Researcher: This site mixes lysines and arginines with tyrosines, a tryptophan and aliphatic side chains, so a binder must accommodate positive charge while covering nonpolar surface. The target is an ImmA/IrrE family metallo-endopeptidase from a Clostridiaceae bacterium, and the binder is an antibody Fv.

Target: MYERLLSEAEDNDLEVICQPLKGKIKGLYCDKVIVINSNLPTTAEKTCVLAEELGHYYTSCGNIIDTTDTSNRKQEVKARRWAAKRLVPLKSIISAFKASCRNMCEVAEYIGVTEEFLRQAFETYSHIYGIFKEYGRYVIYFDPPGVFEWRENG

Starting design: VH: QVQLLESGGGLVQPGRSLRLSCAASGFTFDDFNMHWVRQPPGKGLEWVSGSDFLGSRTVYADSVKGRFTISRDSAKNSLHLQMNSLRVEDTALYYCAKGDDIGGYDSDFDDVFDIWGQGTMVTVSS VL: AIRMTQSPSSLSASVGDRVTITCRASQSVGSSLNWYQQKPGKAPNLLIYAASNLQSGVPSRFSGSGSGTDFTLTISSLQPEDFATYYCQQTRRQPSTFGGGTKVEIK

This is the structural model for those sequences.
């Protein structure tokens, strides 16, 4: 996952740099450069940060409406949605259920994201689809989180 | 009710331009990727172009790249296709399609097209 | 671009028949394969997504199978409303590409 995001950044002519950052700053995006705090303890955290910074790149590109003061909050929301769909596609949630993941911590570990990122992704999907979304024979609930399987027993 | 309504088709000569529009209603437009798909008379479907839900990433079929431009207008819930330097082989019924990335694979545009418009006909003829 | 080859290009069948349509990709598309139904004069309708997942509201007589390069759409018992043209679509790599279509006719 992390290496795929690095390749995607390279394909967009973005430079990704890992170095120490001051305070609690996890990552930065400015002028085609992404900086990831080298002090992040896990690959999952680096993956989430890189996806969010890629989301910021995409929201700053080709959208003239984003130059307004109100567009800053909209861009942040759009960036988070991009990152959620990229790292936590609905199929990955179903795959975690099929792998017998029982809670958000296990789902996050299975997918390779932080639990915090996973919870934000479920919140994002709740705004898009409402409290649940059907996916084939499965139903994914976002609040409260859960996955259920339909049986073809009439 | 979820609807997509295309407009702007017509009869034009080769080398001219047309602008297609697609009015969306009954769903949150800004939540979904949007696409143009065309179908020449009596032939199969051909994907033409896609725009992500941000409007920041756009992709094109090789046959239209450099001539067509996809755009979206969040204020009007509309998708557009600017078609320049039209050729006879661009003659087709043009569909607007709502994307849903429910598959969630390796591509940003791994979309199923769950809602389609009725299409608008473009005829390029000398 | 990934070429999608459907076979047959057309078939004739009777109500109640089991119908099988195949779709082959020129390179692996994993499970990123969708099926659409199109009736004359109408827009396509989504039937199957991600190779085997039935779209909401689609009758259970439709099923999809396969992965990688070889995919199958099956109609277990053909109904009068199923006479249409069927298209597969890969979405694994840009540009997304459709198969040439399979026309299912009543005979």
């Amino acid at each position: 996952m992390y290496e795929r995001l690095l390749s995607e950044a390279e394909d967009n002519d973005l430079e990704v740099i890992c170095q120490p950052l001051k305070g609690k700053i996890k990552g930065l995006y400015c002028d085609k450069v992404i900086v990831i705090n080298s002090n992040l303890p896990t690959t999952a955290e680096k993956t989430c940060v890189l996806a969010e910074e890629l989301g910021h790149y995409y929201t700053s590109c080709g959208n003239i409406i984003d130059t307004t003061d109100t567009s800053n909050r909209k861009q942040e929301v759009k960036a988070r949605r991009w990152a959620a769909k990229r790292l936590v596609p609905l199929k990955s949630i179903i795959s975690a259920f099929k792998a017998s993941c029982r809670n958000m911590c296990e789902v996050a570990e299975y997918i390779g994201v932080t639990e915090e990122f996973l919870r934000q992704a479920f919140e994002t999907y709740s705004h898009i689809y409402g409290i649940f979304k059907e996916y084939g024979r499965y139903v994914i609930y976002f609040d409260p989180p859960g996955v259920f399987e339909w049986r073809e027993n009439g | 009710q979820v609807q997509l309504l295309e407009s702007g088709g017509g009869l034009v000569q080769p080398g001219r331009s047309l602008r297609l529009s697609c009015a969306a209603s009954g769903f949150t437009f800004d939540d979904f990727n949007m696409h143009w798909v065309r179908q020449p008379p009596g032939k199969g479907l051909e994907w033409v172009s896609g725009s992500d839900f941000l409007g920041s990433r756009t992709v094109y079929a090789d046959s239209v790249k450099g001539r067509f431009t996809i755009s979206r207008d969040s204020a009007k819930n509309s998708l557009h296709l600017q078609m320049n330097s039209l050729r006879v082989e661009d003659t087709a019924l043009y569909y607007c399609a709502k994307g849903d990335d429910i598959g969630g694979y390796d591509s940003d545009f791994d979309d199923v097209f769950d809602i389609w418009g009725q299409g608008t006909m473009v005829t390029v003829s000398s | 671009a990934i070429r999608m080859t459907q076979s047959p290009s057309s078939l004739s069948a009777s109500v109640g028949d089991r119908v099988t349509i195949t779709c082959r990709a020129s390179q692996s598309v994993g499970s990123s394969l969708n099926w659409y139904q199109q009736k004359p004069g109408k827009a396509p309708n989504l039937l199957i997504y991600a190779a085997s997942n039935l779209q909401s509201g689609v009758p259970s007589r439709f099923s999809g199978s396969g992965s990688g390069t070889d995919f199958t759409l099956t109609i277990s018992s053909l109904q009068p409303e199923d006479f249409a043209t069927y298209y597969c679509q890969q979405t694994r790599r840009q540009p997304s590409t459709f198969g040439g279509g399979t026309k299912v006719e009543i005979k």

Modeller: The structures and binding outcomes are all computed, and none has been measured. H: and L: mark the binder's heavy and light chains, and target residues have no prefix. Numbering is sequential along each chain, following no antibody scheme. Each mutant is compared with the parent sequence, the best design so far.

Researcher: Is binding lost with H:Asp31Trp, in CDR-H1?

Modeller: No, the prediction is a gain. The aspartate forms a salt bridge with Arg81 and touches Ile128. Tryptophan gives up the charge pair but lies against Arg81, Lys85, Thr124, Tyr125 and Ile128, keeps the backbone hydrogen bond to Lys85 and adds a hydrogen bond to Tyr129. Covering this helical surface probably outweighs the salt bridge. The edit joins the parent sequence.

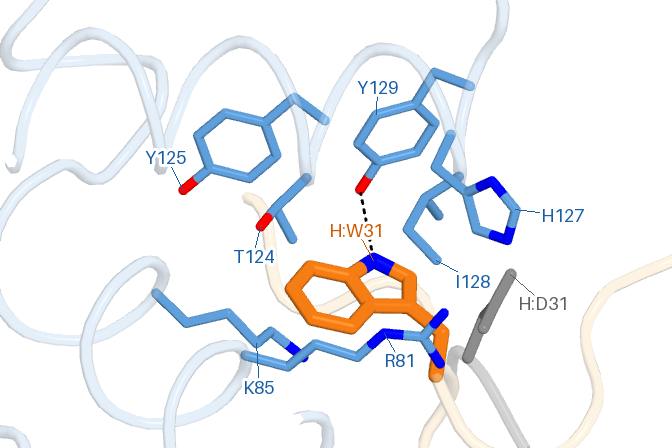
H:Asp31Trp near Arg81, Lys85, Ile128 and Tyr129, with the old side chain gray, the new one orange and target residues blue. In every panel, a dashed line is a polar contact in that particular model; the text follows the consensus of the predictions, so the two can differ.

Researcher: Would H:Thr28Asn + H:Trp31Asp, both in CDR-H1, hurt how the binder sticks?

Modeller: No, likely no real effect on predicted binding. H:Asn28 loses the threonine's contact with Ile128, and H:Asp31 trades the broad ring contacts for the Arg81 salt bridge, while H:Asp100 settles against Tyr129. The contacts don't clearly explain why the losses are tolerated. The parent sequence stays.

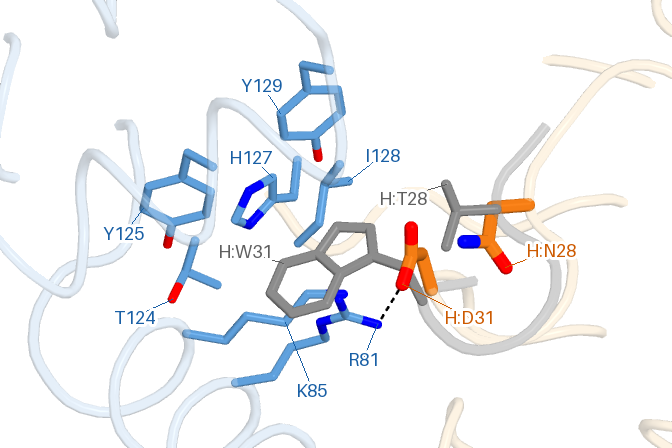
H:Thr28Asn + H:Trp31Asp near Arg81, Lys85 and Ile128.

Researcher: Would H:Leu54Lys + H:Gly103Lys, in CDR-H2 and CDR-H3, make a stronger or a weaker candidate?

Modeller: Much weaker, the prediction says. H:Leu54 rests against Tyr58, Lys78 and Trp82, and H:Gly103 grazes Lys91. The mutant cannot be placed reliably, so its contacts are unknown. Each new lysine would sit near a target lysine, making repulsion plausible at either position.

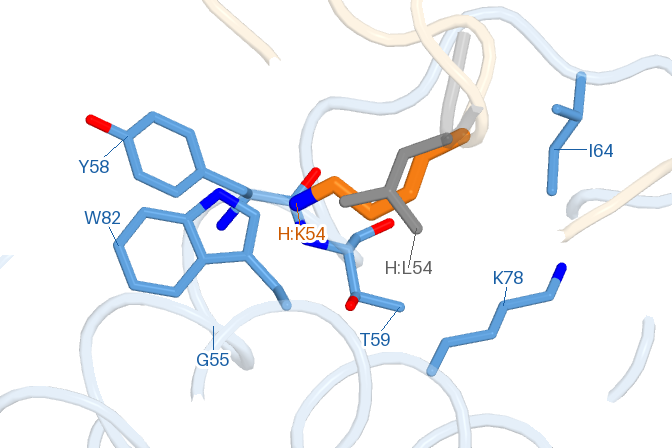
H:Leu54Lys laid onto the parent's pose, near Tyr58, Lys78 and Trp82.

Researcher: Is the binder worse than the parent sequence after H:Asp30Trp + H:Tyr105Trp, in CDR-H1 and CDR-H3?

Modeller: Yes, it is predicted to bind far worse. In the parent, H:Asp30 brushes Lys78 and H:Tyr105 leans on Pro89. No dependable pose emerges for the mutant. Either ring may be too bulky, or the acid near Lys78 may be missed.

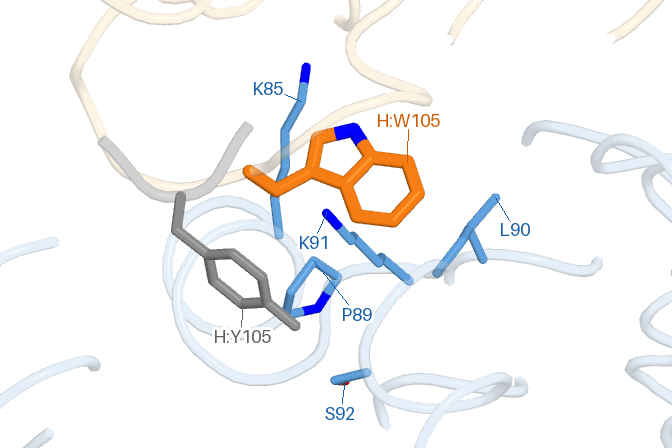
H:Tyr105Trp with Lys85, Pro89 and Lys91.

Researcher: Is the H:Thr28Ile mutant a stronger binder?

Modeller: No, it is computed to be weaker. Threonine touches Ile128, which would seem a natural partner for isoleucine, yet the mutant's placement is uncertain. A small polar side chain may suit this spot better, though the contacts don't establish why.

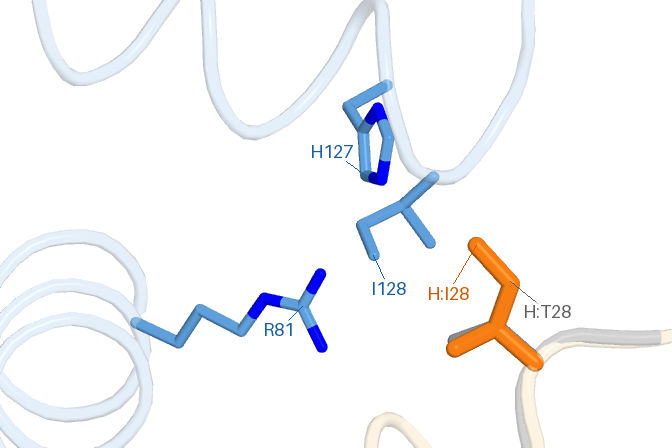
H:Thr28Ile laid onto the parent's pose, near Arg81, His127 and Ile128.

Researcher: Is binding lost with H:Phe32Ala + H:Tyr105Trp?

Modeller: Yes, predicted binding declines sharply. H:Phe32, in CDR-H1, covers Ile128 and Tyr129, which alanine is probably too short to do. But the mutant has no trustworthy pose and again replaces the tyrosine beside Pro89, so the blame cannot be divided.

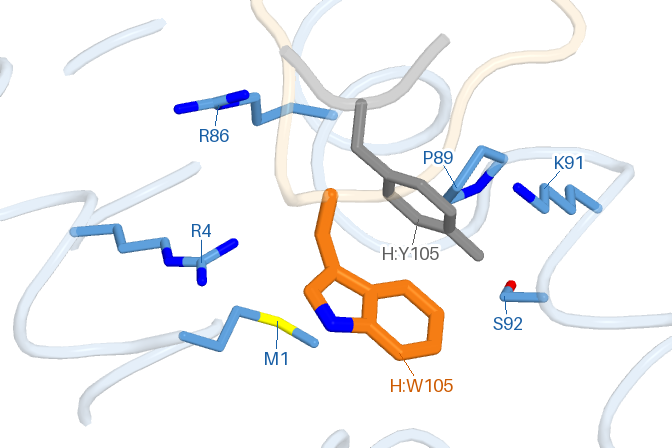
H:Tyr105Trp with Arg86, Pro89 and Lys91.

Researcher: Would H:Phe53Met + H:Leu54Ala, in CDR-H2, hurt binding?

Modeller: No, it is expected to help, actually. Methionine keeps the phenylalanine's contacts with Arg81, Trp82 and Lys85. Alanine touches Tyr58 and Thr59, where leucine meets Tyr58, Lys78 and Trp82, and H:Ser56 leaves Cys61. A slimmer loop may fit the helices more easily, though this pair doesn't show which edit matters. Both are carried forward.

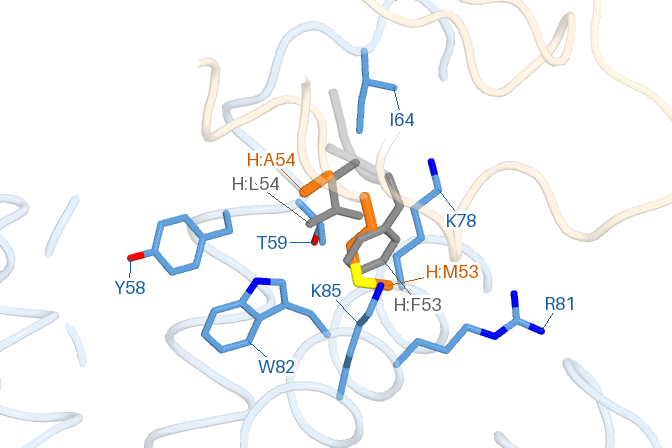
H:Phe53Met + H:Leu54Ala near Tyr58, Thr59, Arg81 and Trp82.

Researcher: Would H:Asp52Glu + L:Asn53Phe, in CDR-H2 and CDR-L2, be a stronger or a weaker candidate?

Modeller: Stronger, it seems from the prediction. L:Phe53 extends the asparagine's contact with Gly136 to Arg137, while neither acid at H:52 holds a steady target contact. The pose shifts: H:Asp101 now touches and hydrogen-bonds to Tyr135, and H:Ile102 forms a backbone-to-backbone hydrogen bond with Gly136. H:Ala54 leaves Tyr58 and Thr59, and H:Ser74 loses its hydrogen bond to Lys78. A closer fit along the target's strand and loop may explain the gain. Both edits enter the parent sequence.

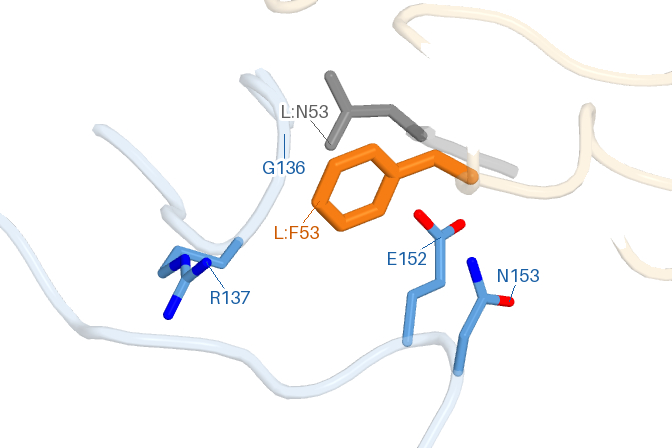
L:Asn53Phe near Gly136 and Arg137.

Researcher: Is the binder worse after H:Trp31Asp + H:Met53Phe?

Modeller: Yes, its modelled binding is far worse. H:Asp31 forms salt bridges with Arg81 and Lys85 but abandons Thr124, Tyr125 and Tyr129. H:Phe53 keeps Trp82 and Lys85 and loses Arg81. The binder shifts, breaking the backbone bond to Gly136. The added charge pairs apparently cannot repay these losses.

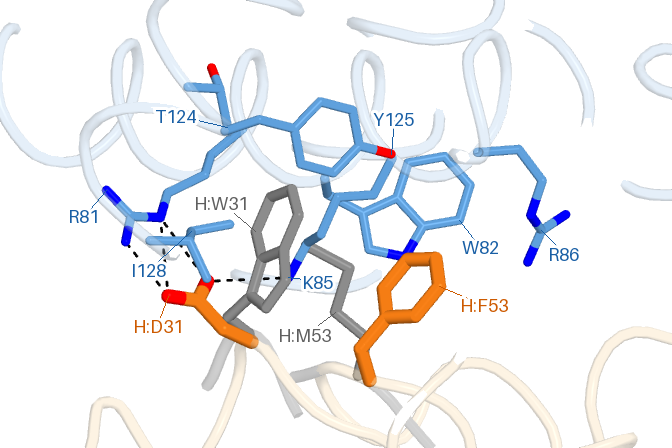
H:Trp31Asp + H:Met53Phe near Arg81, Trp82, Lys85 and Ile128.

Researcher: Is H:Met53Phe + L:Ser96Pro a stronger binder?

Modeller: No, it is predicted to bind about as well. Phenylalanine again holds Trp82 and Lys85, and L:96, in CDR-L3, has no lasting target contact either way. H:Asp101 and H:Ile102 lose their hydrogen bonds to Tyr135 and Gly136, perhaps offset as H:Asp110 pairs with Lys91 and L:Tyr49 bonds to the Gly136 backbone. Neither edit is kept.

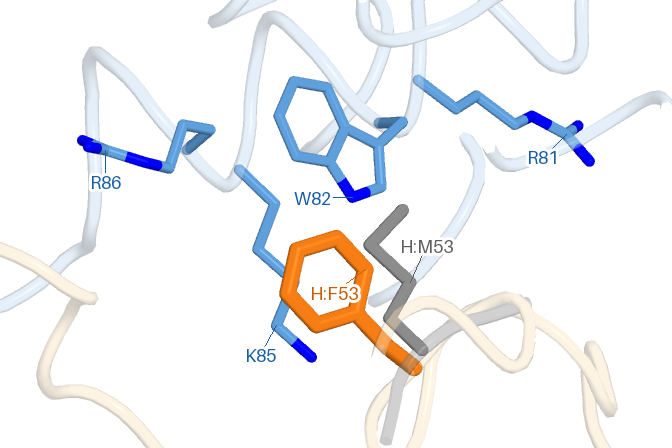
H:Met53Phe near Arg81, Trp82 and Lys85.

Researcher: Is binding lost with H:Thr28Ile + H:Trp31Asp?

Modeller: Yes, computed binding falls steeply. H:Ile28 only grazes Arg81, and H:Asp31 has just the Arg81 salt bridge and the backbone bond to Lys85. Both positions let go of Ile128, as does H:Phe32, so uncovering that nonpolar patch is a likely cause.

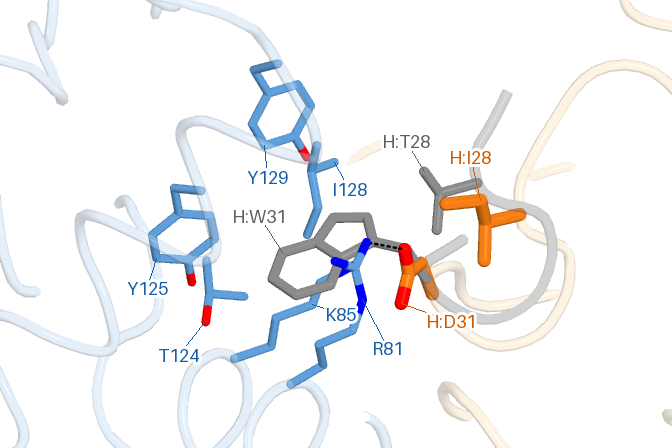
H:Thr28Ile + H:Trp31Asp near Arg81, Lys85 and Ile128.

Researcher: Would H:Trp31Asp alone hurt?

Modeller: Yes, it is predicted to hurt badly. Aspartate pairs with Arg81 and still touches Lys85 and Ile128, but loses Thr124, Tyr125 and Tyr129, and H:Thr28 slips off Ile128. This isolates the tryptophan's contribution and suggests that broad coverage matters more here than matching charge.

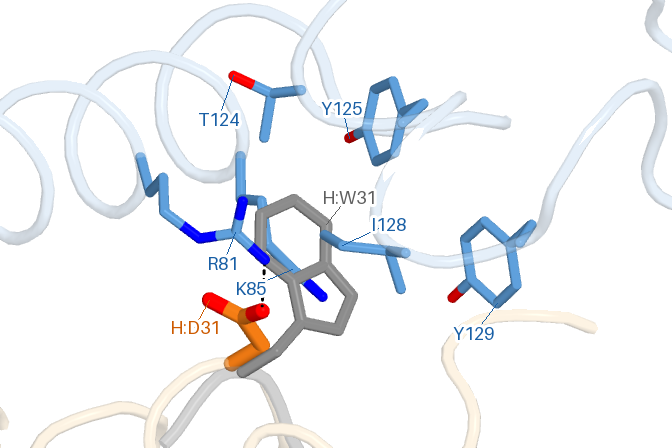
H:Trp31Asp with Arg81, Thr124, Tyr125 and Tyr129.

Researcher: Would H:Met53Phe alone be a stronger or a weaker candidate?

Modeller: Neither; it seems equivalent in the prediction. Both side chains lie against Trp82 and Lys85, with phenylalanine exchanging Arg81 for Arg86. Either hydrophobic residue appears to serve, hinting that H:Leu54Ala supplies the earlier paired gain, although the background differs. Methionine stays.

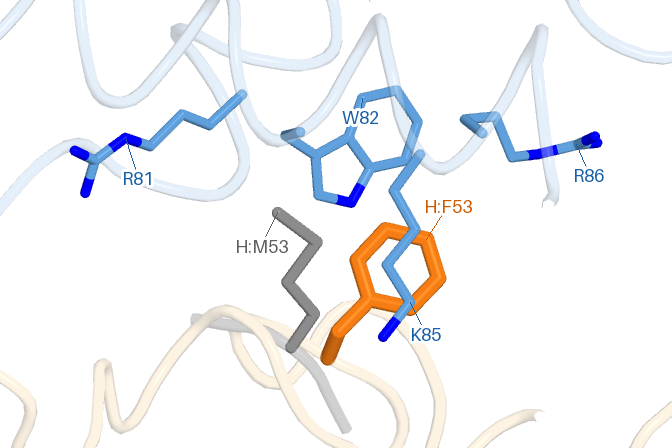
H:Met53Phe with Arg81, Trp82, Lys85 and Arg86.

Researcher: Is the binder worse than the parent sequence after H:Thr28Tyr?

Modeller: Yes, it is expected to bind far worse. Tyrosine keeps the Ile128 contact and adds packing and a hydrogen bond with His127. However, H:Phe32 loses Ile128 and H:Asp101 loses Tyr135. The large ring may win its own contacts by unsettling others.

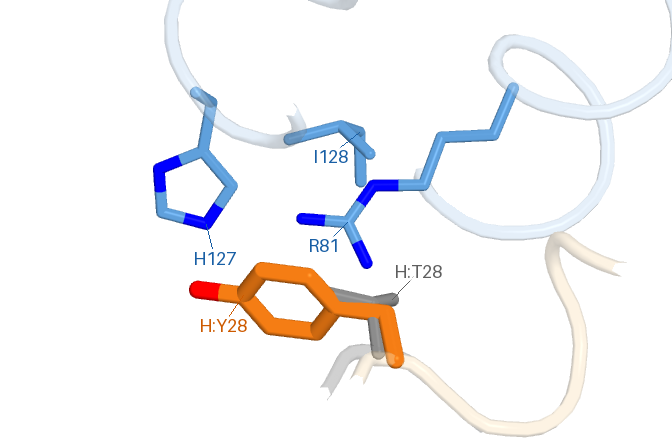
H:Thr28Tyr near Arg81, His127 and Ile128.

Researcher: Does H:Ser56Gly, in CDR-H2, give a stronger binder?

Modeller: No, a weaker one, as modelled. Serine sits against Tyr58 and Trp82, whereas glycine scarcely reaches Tyr58. H:Arg57 meets Tyr58 but comes near the like-charged Arg86, and CDR-H3 loses hydrogen bonds to Tyr135 and Gly136. The serine may help hold its loop in place.

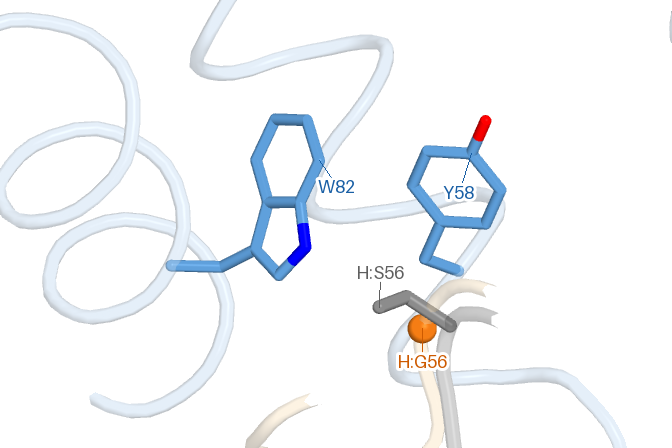
H:Ser56Gly near Tyr58 and Trp82.

Researcher: Is binding lost with H:Asp100Asn, in CDR-H3?

Modeller: Yes, predicted binding drops a long way. Aspartate forms a salt bridge with Lys133, which asparagine hardly touches. H:Phe32 also leaves Ile128, and H:Asp101 leaves Tyr135. Since the two side chains are similar in size, the charge is probably what matters.

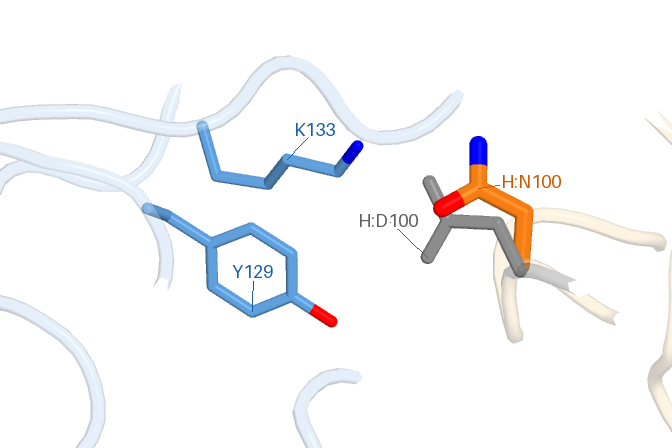
H:Asp100Asn near Tyr129 and Lys133.

Researcher: Would H:Asp30Gly + H:Phe32Lys hurt how the binder sticks?

Modeller: Yes, a large loss is predicted. The edits remove an acid near Lys78 and replace the ring on Ile128 and Tyr129 with a positive charge. Both could suit this basic, partly nonpolar site poorly, but without a reliable pose that remains an inference.

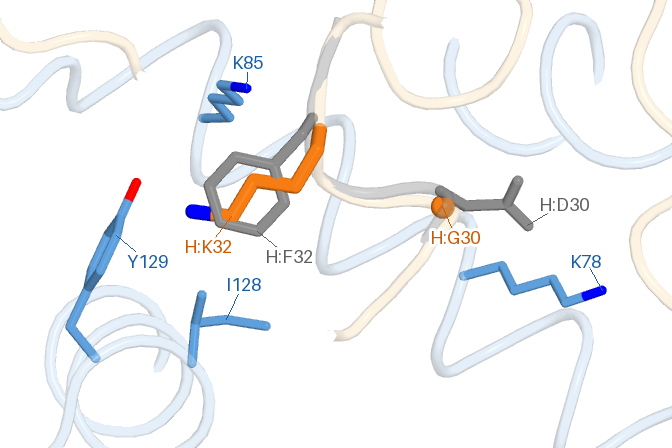
H:Asp30Gly + H:Phe32Lys laid onto the parent's pose, near Lys78, Ile128 and Tyr129.

Researcher: Which design is best overall?

Modeller: The one carrying H:Asp31Trp + H:Asp52Glu + H:Phe53Met + H:Leu54Ala + L:Asn53Phe. It is predicted to bind far better than the start, with a confidently modelled interface.

Final design: VH: QVQLLESGGGLVQPGRSLRLSCAASGFTFDWFNMHWVRQPPGKGLEWVSGSEMAGSRTVYADSVKGRFTISRDSAKNSLHLQMNSLRVEDTALYYCAKGDDIGGYDSDFDDVFDIWGQGTMVTVSS VL: AIRMTQSPSSLSASVGDRVTITCRASQSVGSSLNWYQQKPGKAPNLLIYAASFLQSGVPSRFSGSGSGTDFTLTISSLQPEDFATYYCQQTRRQPSTFGGGTKVEIK

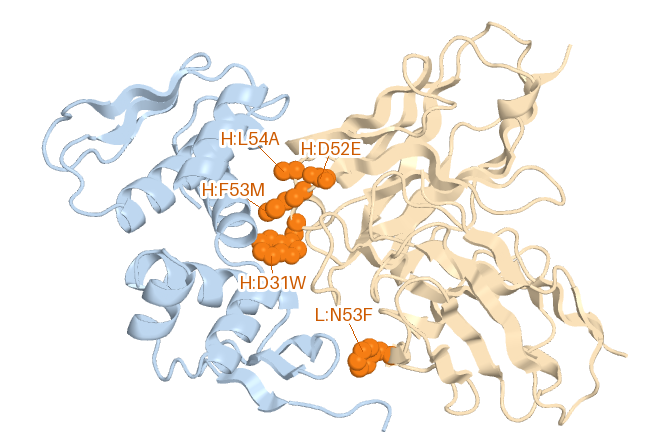
The whole final complex, with the target pale blue, the binder pale orange and side chains that differ from the start as orange spheres.

Researcher: What does this target want from a binder?

Modeller: The predictions favor aromatic cover around Ile128 and Tyr129, from H:Trp31 and probably H:Phe32, although the latter is only changed in pairs. Beside them, they favor a small polar residue such as threonine at H:28. They also favor a negative charge at H:100 facing Lys133, methionine or phenylalanine at H:53 against Trp82 and Lys85, and serine at H:56. H:Ala54, H:Glu52 and L:Phe53 belong to favorable pairs, so their separate worth is less certain.

They disfavor isoleucine or tyrosine at H:28, glycine at H:56, asparagine at H:100 and, in most backgrounds, aspartate at H:31. Paired edits that add lysine or put tryptophan at H:105 also fare poorly. Charge is best judged locally here: an acid is preferred opposite Lys133, but beside Arg81 the predictions prefer a broad ring.